# A minibinder for a Mycolicibacterium histidine phosphatase

The target is a histidine phosphatase family protein from Mycolicibacterium rhodesiae.

Target sequence: MSIYLVRHGQSVLNAAGIRHGREVDPPLTDLGIQQAKIAGDELRRLCDAPPLILSSPATRARLTADWIVRLTSGDHRPGIVALDERPYDSAMRTWAETCDHAAERAWAVIESMHVHMQSVAVVVVTHAGVIKGLTASTVTPPNGSVTTLDAEKIDVRRAQEEKC

Starting binder: HHHLTPEEQKAKAAHSLLIQAALLKINVREYKKALKKAEEEGAPEDEINYYATAVKETNREIKAIKKTLKKYFGIDLN

Predicted structure:
């Protein structure tokens, strides 16, 4: 099973240099729409058959996923709250959740879909904090980026779960 | 291109409902966590009511899927 992680296209707040998470729901910019189309084209080339597409409840993720659906003919399941970004407290200038905790809730989605899916790619349209946690990376993925989740990490995660 | 047989259409429908139920169960878990946190932190009543309503509505959807799977497909959803 192939897993592709997509960071939503640029939002109007990304363009303004304003950190934001789940607490606000800005739309995509024109650049954000172009990034969504590019991600959809890339996924069309990567996927042999229409993928399962999961998206966070955020408008910026849903709109990005809509372009991916159009270009891949995928089966879209929106509103997956476990895929939402961390809350950002602008007054305290801090994230109210860690990337590791965001990754834990997103792993529950991925592991559940692994049980139910065998031959279909899964595309996860989500946010920077979630992708950083899932990939164990300190590098912020660019808006519209497509990251392949390592199949070996999926197998290791499943083995650790069984040990508990 | 192939047309699905009635049996294949039924299997596809059951599988789609199982996927949806699995995703809804994850959502209700997240809404319950958010509700508990909001109550503990004394969040505004609007926020508490939002999460409480989301839990209730998501559980209602799961229950409807359980009934459909049992009645038409003979599947017991845990």
């Amino acid at each position: 099973m192939s897993i592709y992680l997509v960071r939503h296209g640029q939002s109007v707040l990304n363009a303004a240099g304003i950190r934001h998470g789940r607490e606000v729901d800005p739309p995509l910019t024109d650049l954000g729409i172009q990034q969504a189309k590019i991600a959809g084209d890339e996924l069309r080339r990567l996927c042999d058959a229409p993928p399962l597409i999961l998206s966070s409840p955020a408008t910026r993720a849903r709109l990005t996923a809509d372009w991916i659906v159009r270009l891949t003919s995928g089966d879209h399941r929106p509103g997956i709250v476990a895929l939402d970004e961390r809350p950002y407290d602008s007054a305290m200038r801090t994230w109210a959740e860690t990337c590791d905790h965001a990754a834990e809730r997103a792993w529950a989605v991925i592991e559940s879909m692994h049980v139910h899916m065998q031959s279909v790619a899964v595309v996860v349209v989500t946010h920077a904090g979630v992708i950083k946690g899932l990939t164990a990376s300190t590098v912020t993925p660019p808006n519209g980026s497509v990251t392949t989740l390592d199949a070996e990490k999926i197998d290791v995660r499943r083995a650790q779960e069984e040990k508990c | 291109h192939h047309h699905l047989t009635p049996e294949e259409q039924k299997a596809k429908a059951a599988h789609s409902l199982l996927i949806q139920a699995a995703l809804l169960k994850i959502n209700v878990r997240e809404y319950k966590k958010a509700l508990k946190k909001a109550e503990e932190e004394g969040a505004p009543e609007d926020e508490i009511n939002y999460y409480a309503t989301a839990v209730k509505e998501t559980n209602r959807e799961i229950k409807a899927i359980k009934k459909t799977l049992k009645k038409y497909f003979g599947i017991d959803l845990n």

All structures here are computed, so every effect on binding is a prediction rather than a measurement.

## The binder's helices

The first candidate carries A34G in the binder's first helix, and the substitution is expected to hurt. Neither it nor the starting design can be placed reliably on the target, so contacts offer no explanation. Glycine's flexibility may weaken the helix.

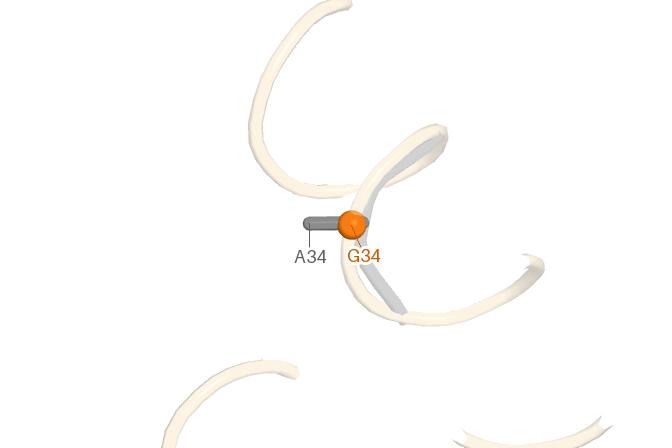
Binder substitution A34G, with the old side chain gray and the new one orange; target residues, blue in these close-ups, are too distant to appear here. These views use one predicted model apiece and draw its polar contacts as dashes; a bond that most other predictions lack is treated as absent in the text.

With L23A, also in the first helix, the binder is predicted to bind more weakly than the starting design. Alanine gives up most of leucine's hydrophobic surface, but without a dependable binding geometry no particular contact can be blamed.

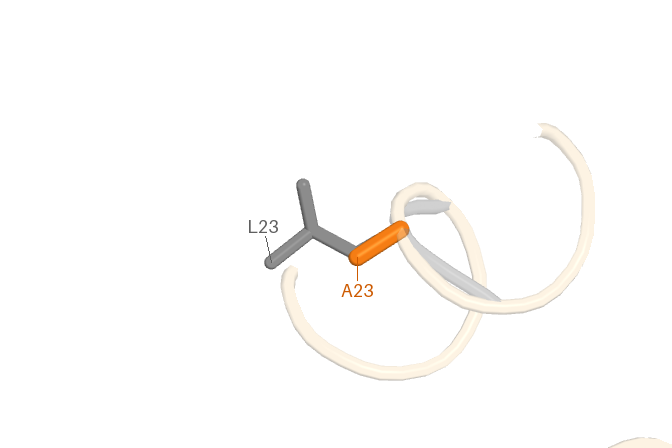
Binder substitution L23A, with no target residue near enough to draw.

The next candidate pairs R29P with E30R, and the predicted effect is negative. Its placement is also uncertain. Proline could disrupt the first helix, and the neighboring substitution reverses a charge, but their effects cannot be separated.

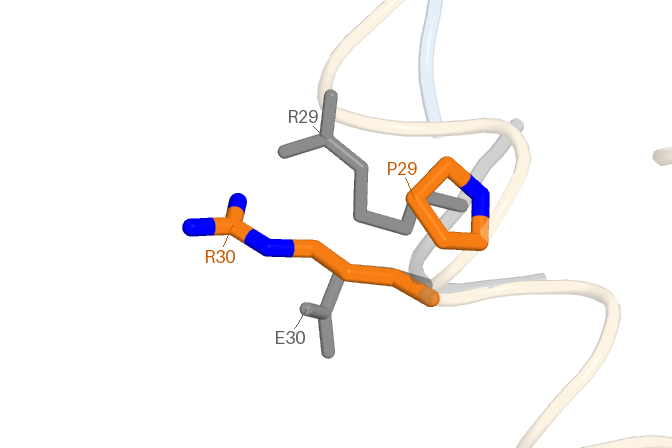
Binder substitutions R29P and E30R, with no target residue in range.

E30D alone is less likely to bind than the starting design, by the model. Aspartate keeps the charge on a shorter side chain and generally suits helices less well. That may matter, though there is still no trustworthy interface to inspect.

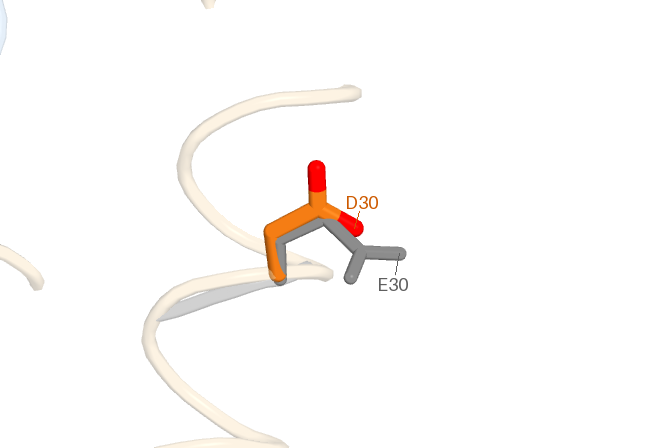
Binder substitution E30D, with no target residue close by.

Together, K25R in the first helix and K63Q in the second are expected to help, and this candidate becomes the running best. The first retains a positive charge and the second removes one. The binder now has a credible position on the target, yet neither new residue makes a consistent contact with it. The benefit may be indirect, and cannot be assigned to either substitution alone.

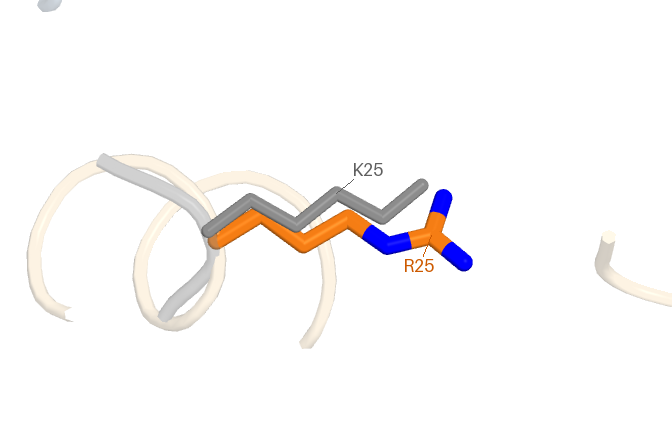
Binder substitution K25R, with no target residue near enough to show.

## The face toward target R77 and positions beyond it

Made on this new background, Q20L is predicted to destabilize the complex greatly. In the running best, binder Q20 hydrogen-bonds from the first helix to R77, on a target strand. Leucine has no polar side-chain group to continue that bond, and the candidate loses its defined placement. This suggests that the arginine needs a polar partner here.

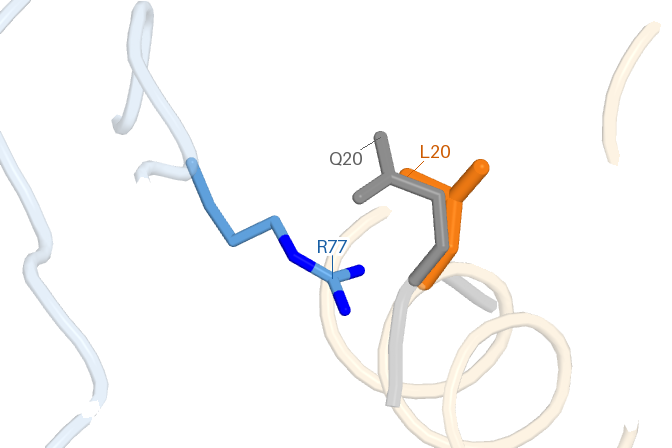
Binder substitution Q20L beside target R77.

Combining A34G with R60E leaves predicted binding about the same, and neither is carried forward. Position 34 in the first helix and position 60 in the second lack persistent target contacts both before and after. That may explain why added flexibility and a charge reversal are tolerated together, although A34G alone was unfavorable in the starting design.

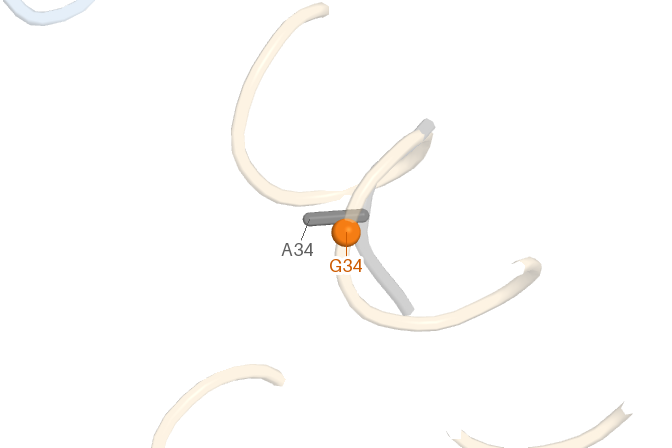
Binder substitution A34G, with no target residue within drawing distance.

For L23M, the predicted effect is strongly negative. Binder L23 nestles against target L54 and R77 on strands, I80 in a loop and M113 in a helix. Methionine is also hydrophobic, but it is longer, unbranched and more flexible, and with it no reliable complex emerges. This largely nonpolar patch appears to select for shape as well as hydrophobicity.

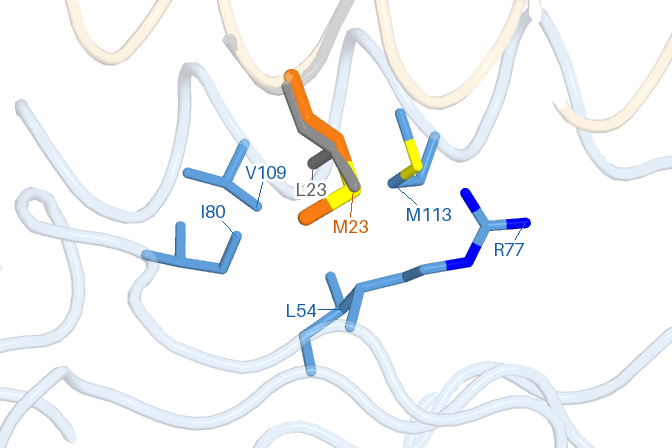
Binder substitution L23M among target L54, R77, I80, V109 and M113.

At the same position, L23D is expected to hurt severely. The leucine's packing gives way to an uncertain placement. Although aspartate might in principle pair with target R77, it would probably have to shed water among hydrophobic side chains while filling less of the space.

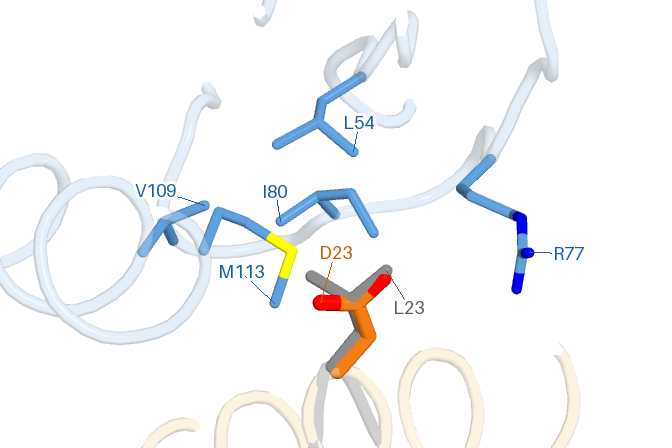
Binder substitution L23D with target L54, R77, I80, V109 and M113.

The candidate carrying Y72D is predicted to bind much more tightly. It becomes the running best, adding this substitution to K25R and K63Q. Position 72 lies late in the binder's second helix, and neither tyrosine nor aspartate keeps a steady hold on the target, so contacts do not explain the gain. Exchanging an aromatic ring for a small acid near several binder lysines might favor the fold or alter its charge balance usefully, but that is conjecture.

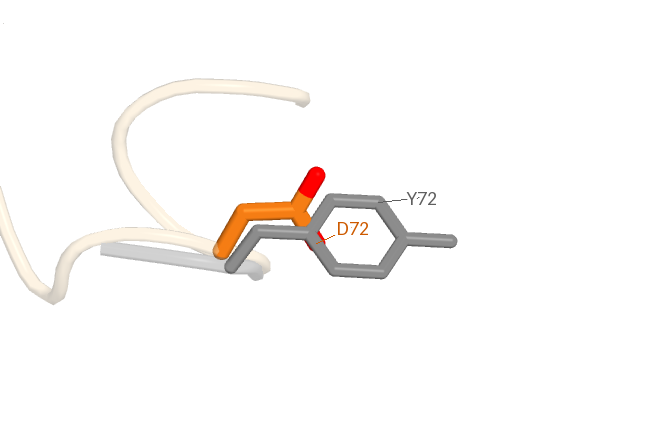
Binder substitution Y72D, with no target residue close enough to appear.

## The hydrophobic patch and its rim

Introducing I19F and Y31M into the running best makes it far less likely to bind, by the model. Both sit in the first helix: I19 rests against target M113 and M117, while Y31 meets target V81 at the other end of the interface. The candidate has no dependable docking geometry. Phenylalanine may crowd the methionines, or the loss of the tyrosine ring may uncover V81; either could be responsible.

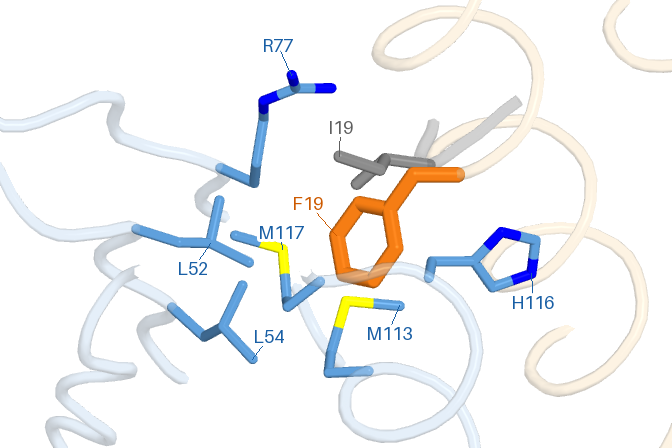
Binder substitution I19F near target L52, L54, R77, M113, H116 and M117.

S16W with I26F is predicted to destabilize the complex substantially. Binder S16 hydrogen-bonds to target R77 through both its backbone and its side chain, and binder I26 lies against V109 on a target helix. Once both are aromatic, the placement becomes uncertain. Tryptophan removes the serine hydroxyl and both substitutions add bulk, so lost bonding and crowding are each plausible.

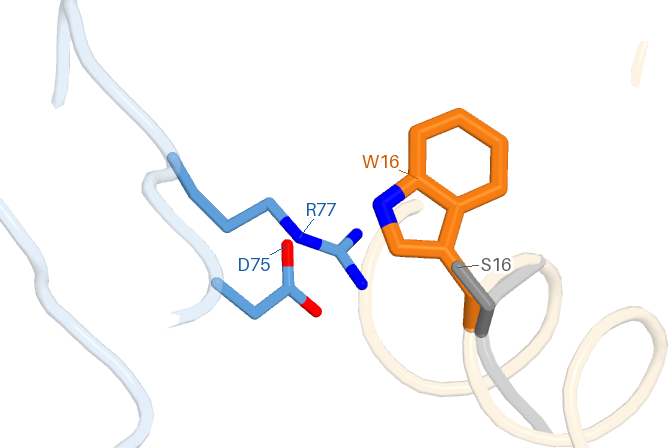
Binder substitution S16W next to target D75 and R77.

L23V has a large negative predicted effect. Valine is shorter than leucine and branches closer to the backbone, so it probably cannot span target L54, R77, I80 and M113 as leucine does, and no convincing complex forms in the model. Alanine, methionine, aspartate and valine have now all fared worse, which points to a close fit to leucine's size and shape.

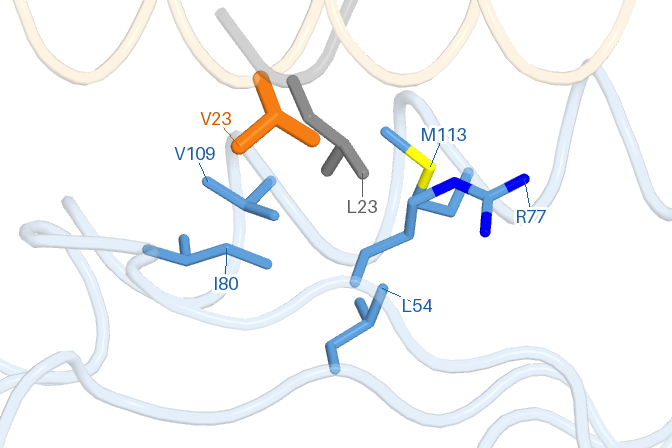
Binder substitution L23V facing target L54, R77, I80, V109 and M113.

## Around target V81 and the neighboring helix

With N27A, the binder is predicted to bind far more weakly. In the running best, this first-helix asparagine hydrogen-bonds to the backbone of target G79 and V81 and also leans on V81. Alanine's methyl group cannot make those bonds, and the candidate's position is left unresolved. Because backbone groups have little freedom to move, bonds to them may help fix the helix in register.

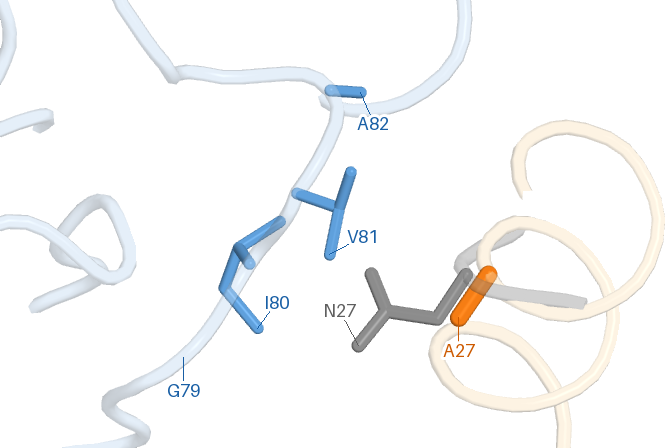
Binder substitution N27A alongside target G79, I80, V81 and A82.

Q20L returns together with E30M, and the pair is expected to hurt considerably. Binder Q20 bonds to target R77, while binder E30 lies against target V81, A82 and R105; after substitution, no contacts can be assigned with confidence. Methionine removes a negative charge near R105, which could be costly. However, Q20L alone was already very damaging in an earlier background, so the contribution of E30M is unknown.

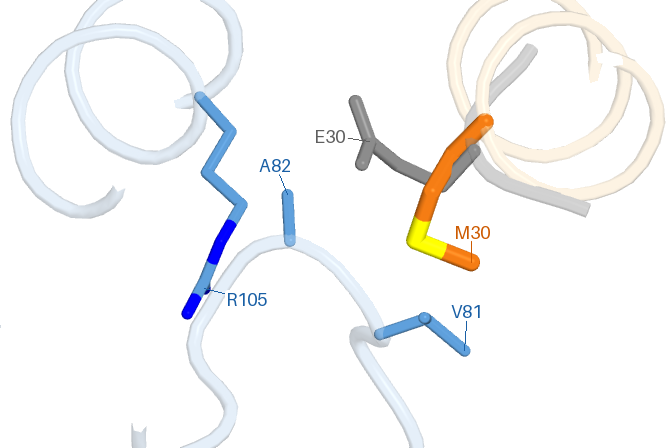
Binder substitution E30M near target V81, A82 and R105.

A candidate with I19V and I26N is much less likely to bind, by the model. The binder's isoleucines cover target M113 and M117 from position 19 and target V109 from position 26. Valine shortens one side chain, asparagine makes the other polar, and the binder no longer settles reliably. Poorer hydrophobic packing is a reasonable inference, though neither substitution is tested alone.

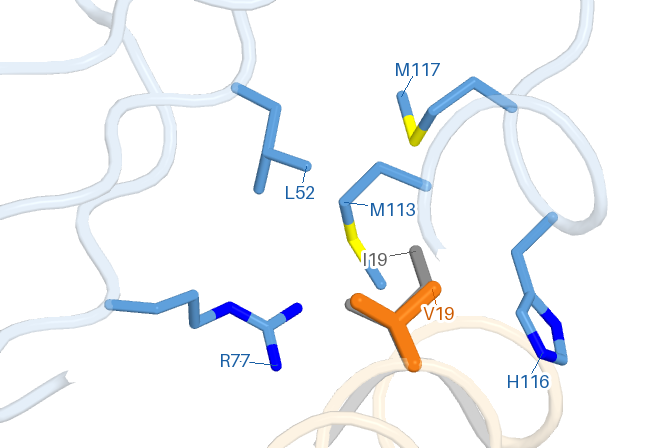
Binder substitution I19V with target L52, R77, M113, H116 and M117.

## The whole interface

The best design overall carries K25R, K63Q and Y72D. It is predicted to bind much more tightly than the starting design, and its interface is modeled with confidence.

Final binder: HHHLTPEEQKAKAAHSLLIQAALLRINVREYKKALKKAEEEGAPEDEINYYATAVKETNREIQAIKKTLKKDFGIDLN

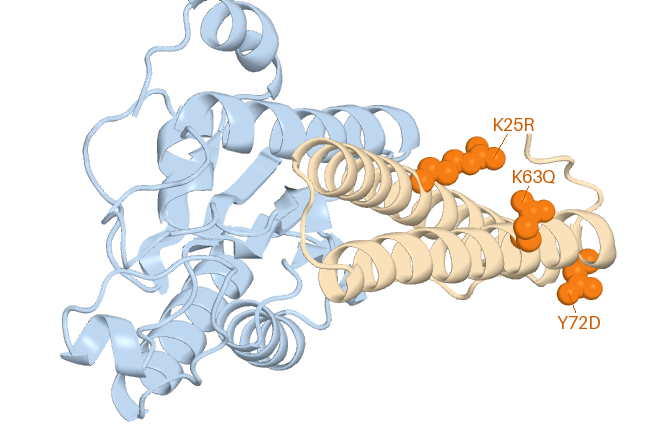
The final complex, with the target pale blue, the binder pale orange and the side chains from K25R, K63Q and Y72D as orange spheres.

The predictions favor a binder that presents one helix, with a hydrophobic center bordered by hydrogen bonds. At the center they favor leucine at binder position 23, against target L54, R77, I80 and M113. Isoleucines at 19 and 26 extend the packing to target M113, M117 and V109, although the evidence for these comes from paired substitutions.

Around this center, the models favor side-chain amides at binder Q20, for target R77, and at binder N27, for the backbone of target G79 and V81. Binder S16 offers R77 a small polar partner, and binder E30 and Y31 cover the region around target V81, but none of these three is changed alone in a well-placed design. Binder H15 bonds to the backbone of target H116 and remains untested.

The predictions argue against reshaping or charging position 23, removing the hydrogen-bonding groups at 20 and 27, and, less certainly, placing bulky aromatics at 16, 19 or 26. They favor keeping this face intact: the predicted gains all come from positions with no lasting target contact.